# Designing a nanobody against the ribonuclease P protein component

Our target is the ribonuclease P protein component from Eubacteriales.

Target sequence: MKFTTSLKKNHEFKRVYTRGKSVASSHVVLYCLKNGYNANRLGITVGSKVGNAVIRNRVRRRLKEIYRISEDMFSKGWDLVLVSRVRAGEADFKEIRSDFLQVAAKLGLVKQPGLKKEC

Starting nanobody, numbered sequentially along the chain: QVKLQESGGGLVQPGESLTLSCAVSVRISDDFMMGWYRQAPGKQREMVASIAFGDQIFYLDSVKGRFTVSRDNTKNTVKLQMNSLKPEDTAIYYCNAANPGITGRPDYWGQGTQVTVSS

The two are predicted to dock like this:
Amino acid sequence: MKFTTSLKKNHEFKRVYTRGKSVASSHVVLYCLKNGYNANRLGITVGSKVGNAVIRNRVRRRLKEIYRISEDMFSKGWDLVLVSRVRAGEADFKEIRSDFLQVAAKLGLVKQPGLKKEC
Amino acid sequence: QVKLQESGGGLVQPGESLTLSCAVSVRISDDFMMGWYRQAPGKQREMVASIAFGDQIFYLDSVKGRFTVSRDNTKNTVKLQMNSLKPEDTAIYYCNAANPGITGRPDYWGQGTQVTVSS
Repeated sequence: MKFTTSLKKNHEFKRVYTRGKSVASSHVVLYCLKNGYNANRLGITVGSKVGNAVIRNRVRRRLKEIYRISEDMFSKGWDLVLVSRVRAGEADFKEIRSDFLQVAAKLGLVKQPGLKKEC
Repeated sequence: QVKLQESGGGLVQPGESLTLSCAVSVRISDDFMMGWYRQAPGKQREMVASIAFGDQIFYLDSVKGRFTVSRDNTKNTVKLQMNSLKPEDTAIYYCNAANPGITGRPDYWGQGTQVTVSS
């Protein structure tokens, strides 16, 4: 990751969930909250209903990888929480990635030509 | 229409326990945050306990360790176990389902159930 670190603490997730904006898709929900830094922080949530520990760890790794390969497209200054929905446990990597890019675009997190920053 | 109905409130002595229950009339999206808020006379409504997607749980600091929130998806219910009740816990308790989607979709609220802890 180039400009993104992890959200780790429970209160950091709580702030994003309660004060942030979000968009849901079939496989993921993405939350965003402006953080005031020239960097991003990423939290990943995979619920117990997605599957056993092996399945949940696989989905977590896939979500992290999807963000990592897309990181350069993102505006800086965001705390992000990427949530796996139940369908992501059985979904193809490309399906999850497509949903992720769609929800990120709807939130205005993807950089636009001409150097605008948005959420 | 989605309706939330609280039950289990009442008058108790300090140190006693109550269990609040919230029945949801129809299935709601699995990406809703479910939880409990309370409002004491002359105070603002505050979040008491919440279950986010992915089974992350948040508590108000003053109730942590005394209250436990849980969700039973098979019965479409959310419960709040309140132990070691104190007079400052006296309030109307509301069940809430918060939609994490795009701005403009409504949250759902119950009518409230009174909890009174005698001073």

Every structure and outcome here reflects how a computational model sees the interface, and none comes from an experiment.

## 1. I102->W

We begin in the binder's CDR3, with I102->W. The starting design has no reliable pose, so we cannot say what the isoleucine touches. Predicted affinity stays about level. The variant's placement is just as uncertain, and we keep the starting design as the current lead.

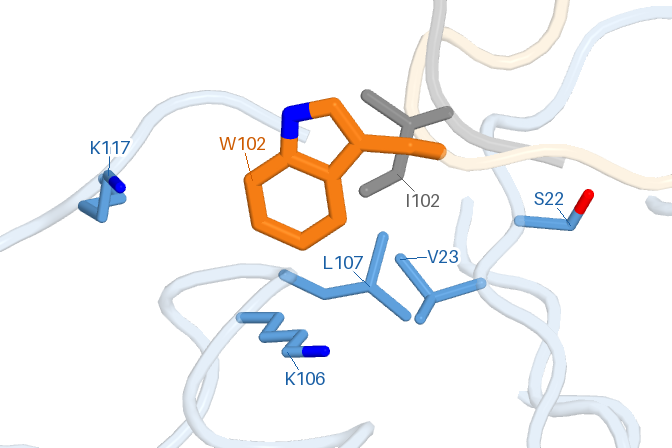
I102->W is shown with target S22, V23 and L107, with the old side chain in gray, the new one in orange and target residues in blue. Here and below, any dashes link polar atoms that lie close in one sampled model; the text goes by what most predictions agree on, which may be fewer bonds.

## 2. F53->P

Next we move to CDR2 for F53->P, again without trustworthy contacts for the old residue. The result is a large predicted gain, and this variant becomes the current lead.

Now we have a pose to read, with the proline resting against target Y17 and V83. Proline is compact and restricts the backbone, so it may both remove awkward bulk and hold the loop in a shape that fits.

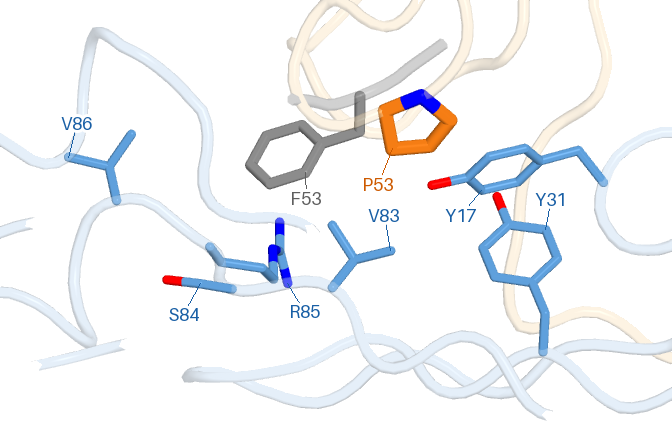
F53->P is shown with target Y17, Y31 and V83.

## 3. D30->Q

In CDR1, binder D30 lies against target K49 and forms a salt bridge with it. What happens with the neutral replacement D30->Q? Predicted affinity hardly moves, and we keep the aspartate. Glutamine still touches K49 without the salt bridge, which suggests that this charge pair adds little.

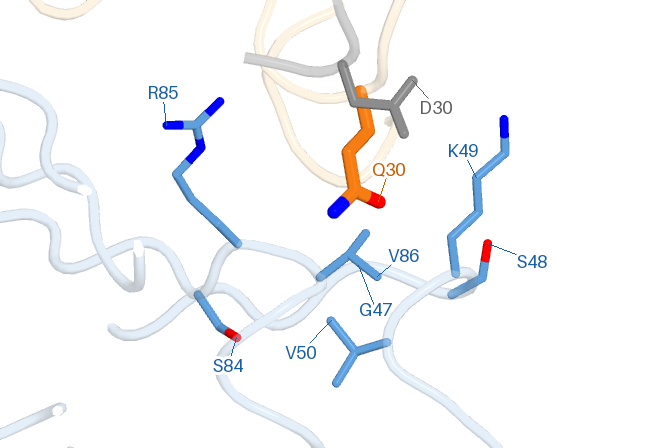
D30->Q is shown with target S48, K49 and V50.

## 4. F58->Q

F58->Q replaces a CDR2 ring that lies along a target helix, touching N10, F13, K14 and Y17. Predicted affinity falls sharply, so phenylalanine stays.

The variant has no dependable pose. A flexible, polar glutamine probably cannot stand in for a flat, hydrophobic ring next to the target's aromatic side chains.

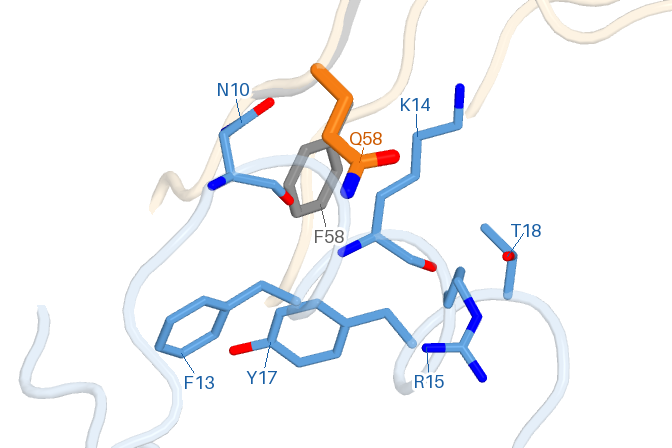
F58->Q is shown with target N10, F13, K14 and Y17, the variant laid onto the earlier design's pose.

## 5. G54->A

G54->A adds a methyl group in CDR2, where the glycine only grazes target T45 and G47. The prediction is essentially unchanged, and we keep glycine. Alanine makes contact with T45, but binder D55 loses a hydrogen bond to target S48, and the two effects may cancel.

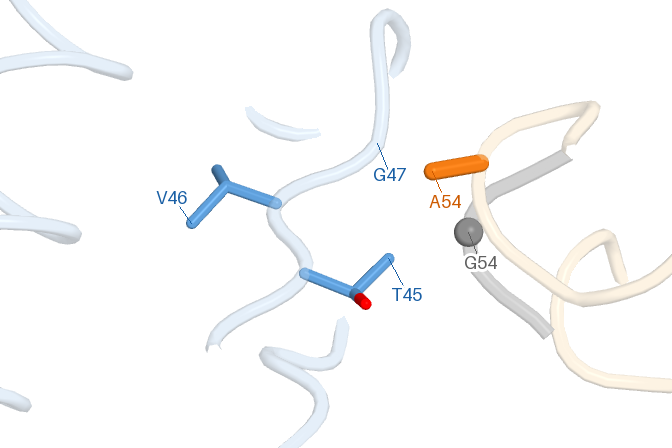
G54->A is shown with target T45, V46 and G47.

## 6. G101->L

Back in CDR3, binder G101 brushes target S22, V23 and A24, and we try G101->L. This replacement is predicted to stabilize the complex greatly, so it joins P53 in the current lead.

The leucine leans on target R85, and binder R105 gains contact with target Y31. Remember that arginine has a hydrocarbon stem beneath its charged tip, which can suit a hydrophobic partner. Replacing glycine may also steady the loop.

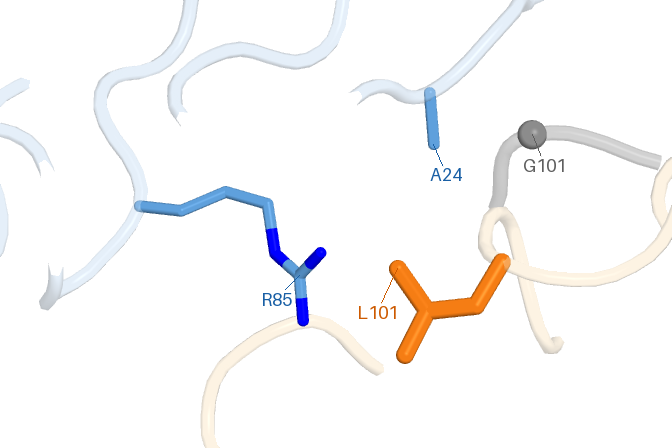
G101->L is shown with target A24 and R85, the old binder laid onto the new pose.

## 7. P100->T

One position earlier in CDR3, P100->T replaces a proline that only skims target S22, A24, V29 and Y31. We get a large predicted loss and keep the proline.

The pose shifts. Threonine touches target Y17 and Y31 and hydrogen-bonds to Y31 and, through backbone, to S22, while binder Q56 gains a hydrogen bond to target T45. But binder R105 loses its hydrogen bonds to target S22 and the G20 backbone, along with its Y31 contact. So a residue with little contact of its own can matter, probably by shaping the loop for its neighbors.

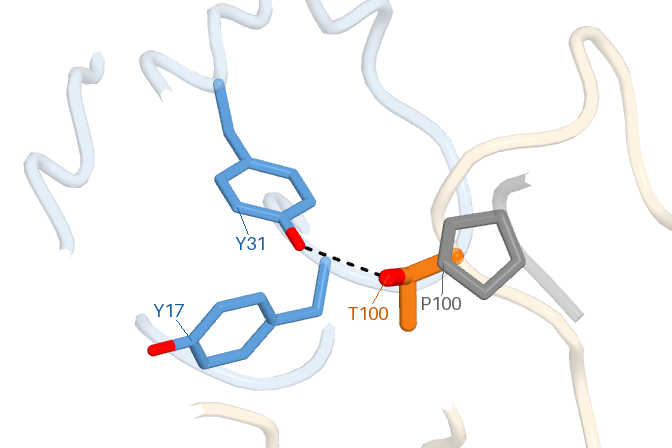
P100->T is shown with target Y17 and Y31, the old binder laid onto the new pose.

## 8. Q56->M

Binder Q56, in CDR2, sits against target F13. With Q56->M, predicted affinity rises, and methionine enters the current lead alongside P53 and L101.

Methionine keeps F13 and also reaches target Y17 and T45, so a flexible, nonpolar chain seems to suit this aromatic patch better than an amide. Nearby, binder P53 gains a backbone hydrogen bond to target Y17, and binder D55 touches target G47 and hydrogen-bonds to the S48 backbone. Binder R105 does give up a hydrogen bond to the Y17 backbone.

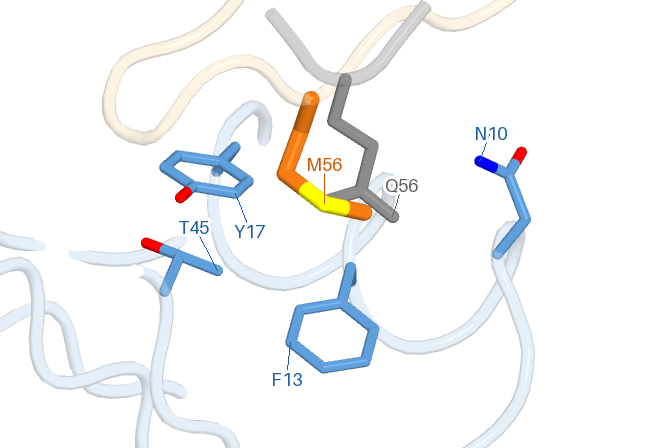
Q56->M is shown with target F13, Y17 and T45.

## 9. M33->T

Now take M33->T in CDR1, where the methionine contacts target Y17 and T18. The change is predicted to destabilize the complex severely, and we discard it.

Threonine makes only a glancing contact with target Y31. Although binder L101 picks up target A24, binder R105 loses its hold on target G20, S22 and Y31. The shorter side chain probably cannot cover the helix as methionine does.

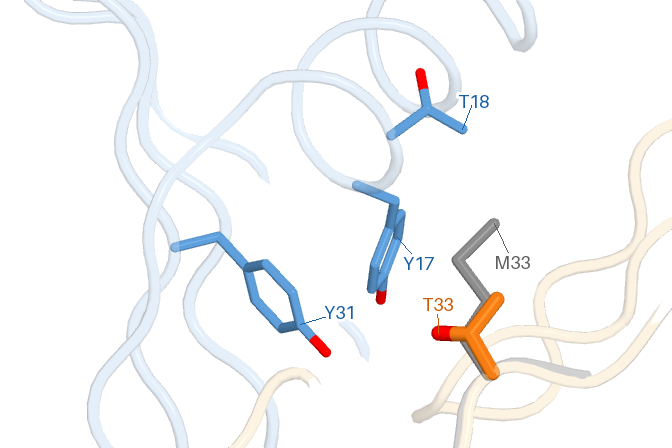
M33->T is shown with target Y17, T18 and Y31.

## 10. P53->R

In the current lead, binder P53 rests on target Y17 and makes a backbone hydrogen bond to it. We try P53->R. Predicted affinity falls steeply, so proline stays.

No credible pose emerges. Arginine removes the backbone restraint and brings bulk and positive charge toward an already basic target, and any of these could contribute.

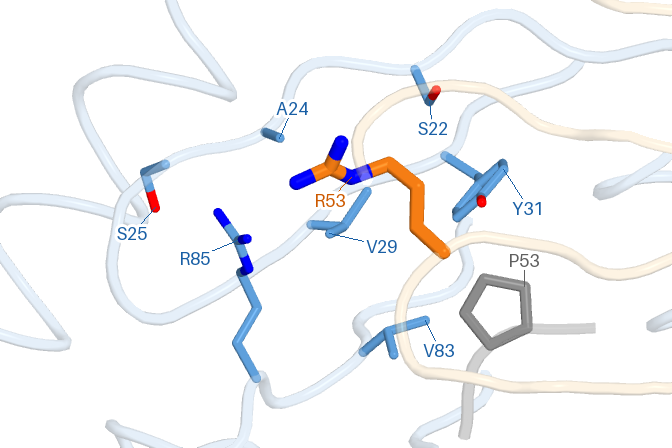
P53->R is shown with target Y31, V83 and R85.

## 11. P53->F

P53->F puts the original residue back at that same Y17 contact, now with L101 and M56 present in the binder. The predicted loss is large, and we keep proline.

Again the pose is uncertain, so those other replacements cannot make up for the proline. Since neutral phenylalanine and charged arginine both fare poorly, size or backbone shape is a likelier explanation than charge alone.

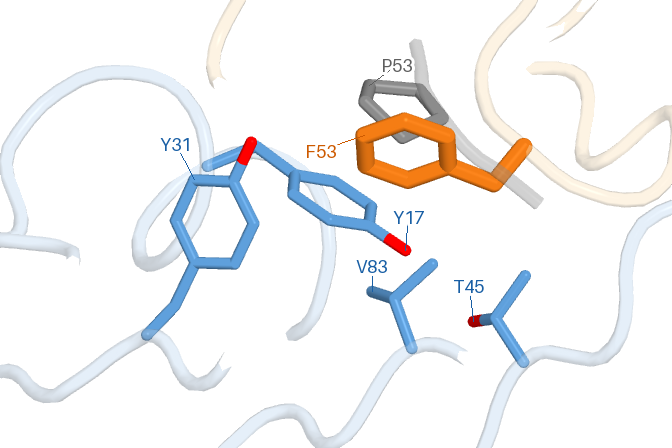
P53->F is shown with target Y17, Y31 and V83.

## 12. M33->P

We return to the CDR1 methionine lying against target Y17 and T18, this time with M33->P. A large predicted loss follows, and the current lead stands.

In a shifted pose, proline touches target Y17 and Y31, binder D31 makes a backbone hydrogen bond to target Y31, and binder F32 meets target V29. Meanwhile, binder P53 loses its hydrogen bond to target Y17, and binder D55 loses target G47 and the S48 backbone. Neither proline nor threonine keeps the T18 contact, which suggests that methionine's reach helps seat the binder.

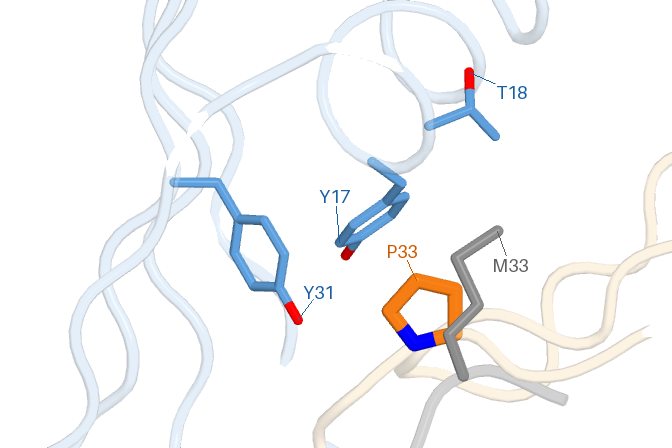
M33->P is shown with target Y17, T18 and Y31.

## 13. L101->I

L101->I swaps the CDR3 leucine beside target R85 for its isomer. Predicted affinity falls, and leucine stays.

Isoleucine loses R85 and just brushes target S22. Binder P100 gains target V29, but binder M33 loses target T18, and binder R105 loses target Y31 and the G20 backbone. Hydrophobicity alone seems insufficient: leucine, which branches farther from the backbone, makes a contact that both isoleucine and glycine miss.

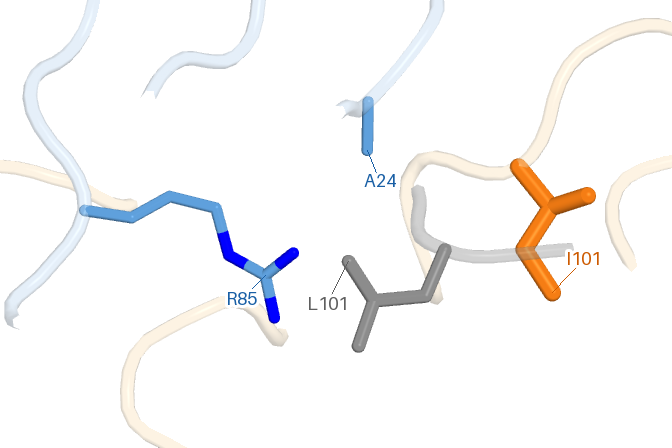
L101->I is shown with target A24 and R85.

## 14. G54->D

Binder G54 now lies in faint contact with target T45, V46, G47 and V83. G54->D is predicted to destabilize the complex strongly, so we keep glycine.

There is no reliable pose to inspect. Alanine was tolerated in an earlier lead, so this spot may have room for a methyl group but not for a larger, charged carboxylate.

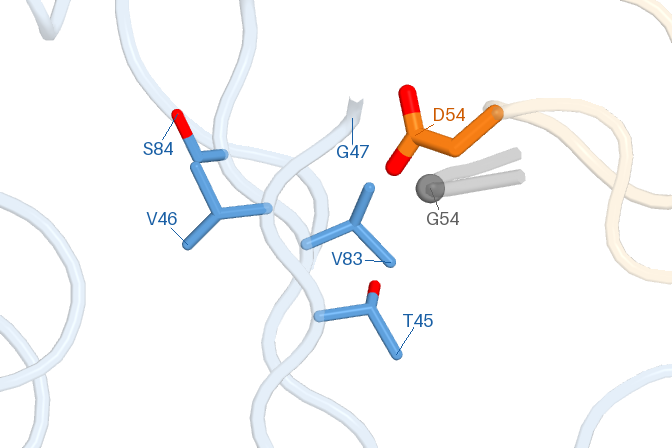
G54->D is shown with target T45, V46, G47 and V83.

## 15. D30->W

D30->W puts a large aromatic ring in place of the CDR1 aspartate that pairs with target K49. There is no appreciable predicted gain or loss, and aspartate stays. Like glutamine, tryptophan touches K49 without a salt bridge. Such tolerance suggests a position at the rim of the interface.

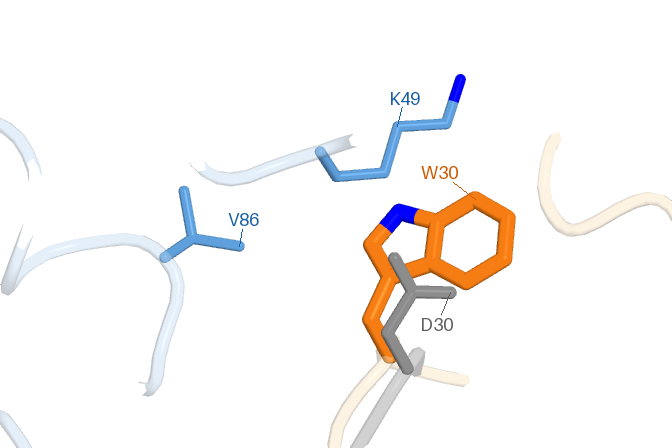
D30->W is shown with target K49 and V86.

## 16. F58->D

With F58->D, an acid replaces the CDR2 ring that covers target N10, F13, K14 and Y17. Predicted affinity falls a long way, and we retain phenylalanine.

The binder adopts a different pose, with aspartate touching target K9 and N10 and hydrogen-bonding to the N10 backbone. Both polar replacements at this position point to a need for hydrophobic coverage of the helix, even with lysines close by.

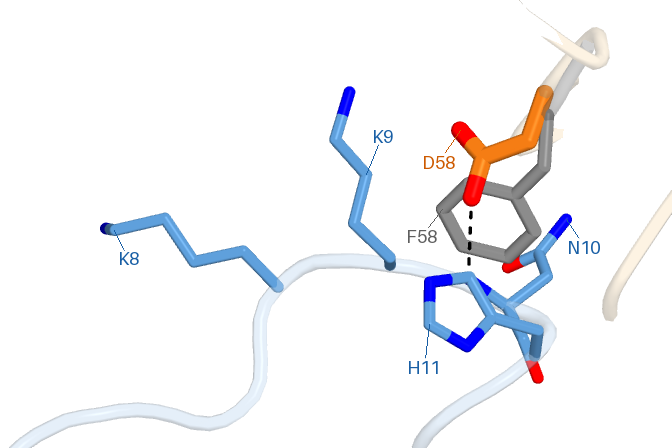
F58->D is shown with target K9 and N10, the old binder laid onto the new pose.

## 17. R105->L

In CDR3, binder R105 hydrogen-bonds to target S22 and the G20 backbone and lies against target Y31. R105->L brings a predicted loss, so arginine stays.

Leucine makes no persistent target contact, and binder L101 trades target R85 for A24. Arginine's length and hydrogen-bonding tip probably help secure CDR3, and leucine offers neither.

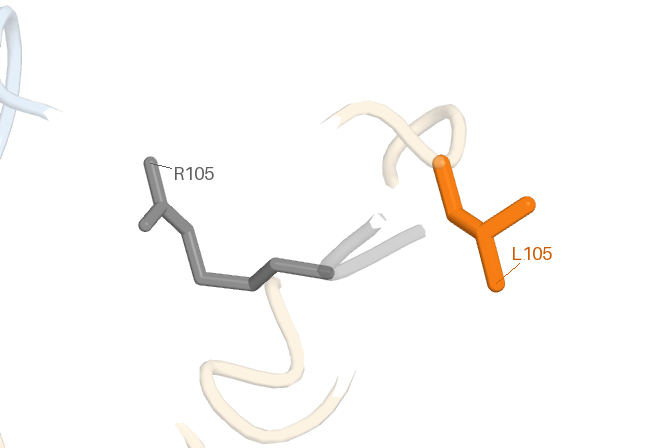
R105->L is shown with the old binder laid onto the new pose, and no target residue is close enough to be drawn.

## What this target wants from a binder

Our best design carries F53->P + Q56->M + G101->L. It shows a large predicted gain over the start, and its interface is modelled with confidence.

Final sequence: QVKLQESGGGLVQPGESLTLSCAVSVRISDDFMMGWYRQAPGKQREMVASIAPGDMIFYLDSVKGRFTVSRDNTKNTVKLQMNSLKPEDTAIYYCNAANPLITGRPDYWGQGTQVTVSS

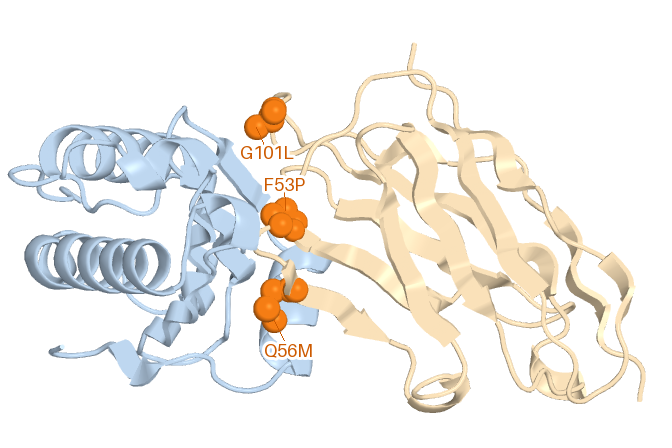
The whole final complex is shown with the target in pale blue, the binder in pale orange and the side chains that differ from the start as orange spheres.

The predictions favor hydrophobic coverage of the target helix running through N10, F13, K14, Y17 and T18. On the binder, that means an aromatic ring at 58, long, flexible methionines at 33 and 56, and a compact proline at 53, all converging on target Y17. Binder M47, A52, D55 and I57 also make contact, as does D31 through a salt bridge with target R85, but no trial replaces them.

In CDR3, the predictions favor proline at 100, apparently for loop shape, leucine at 101 against target R85, and arginine at 105 to reach target G20, S22 and Y31. Binder position 30 is forgiving despite its salt bridge, and position 54 takes glycine or alanine.

They disfavor polar side chains at binder position 58, bulky ones at 53, short ones at 33 and an acid at 54. Be wary, too, of new hydrogen bonds that come with a displaced pose: each time we see them here, predicted affinity falls.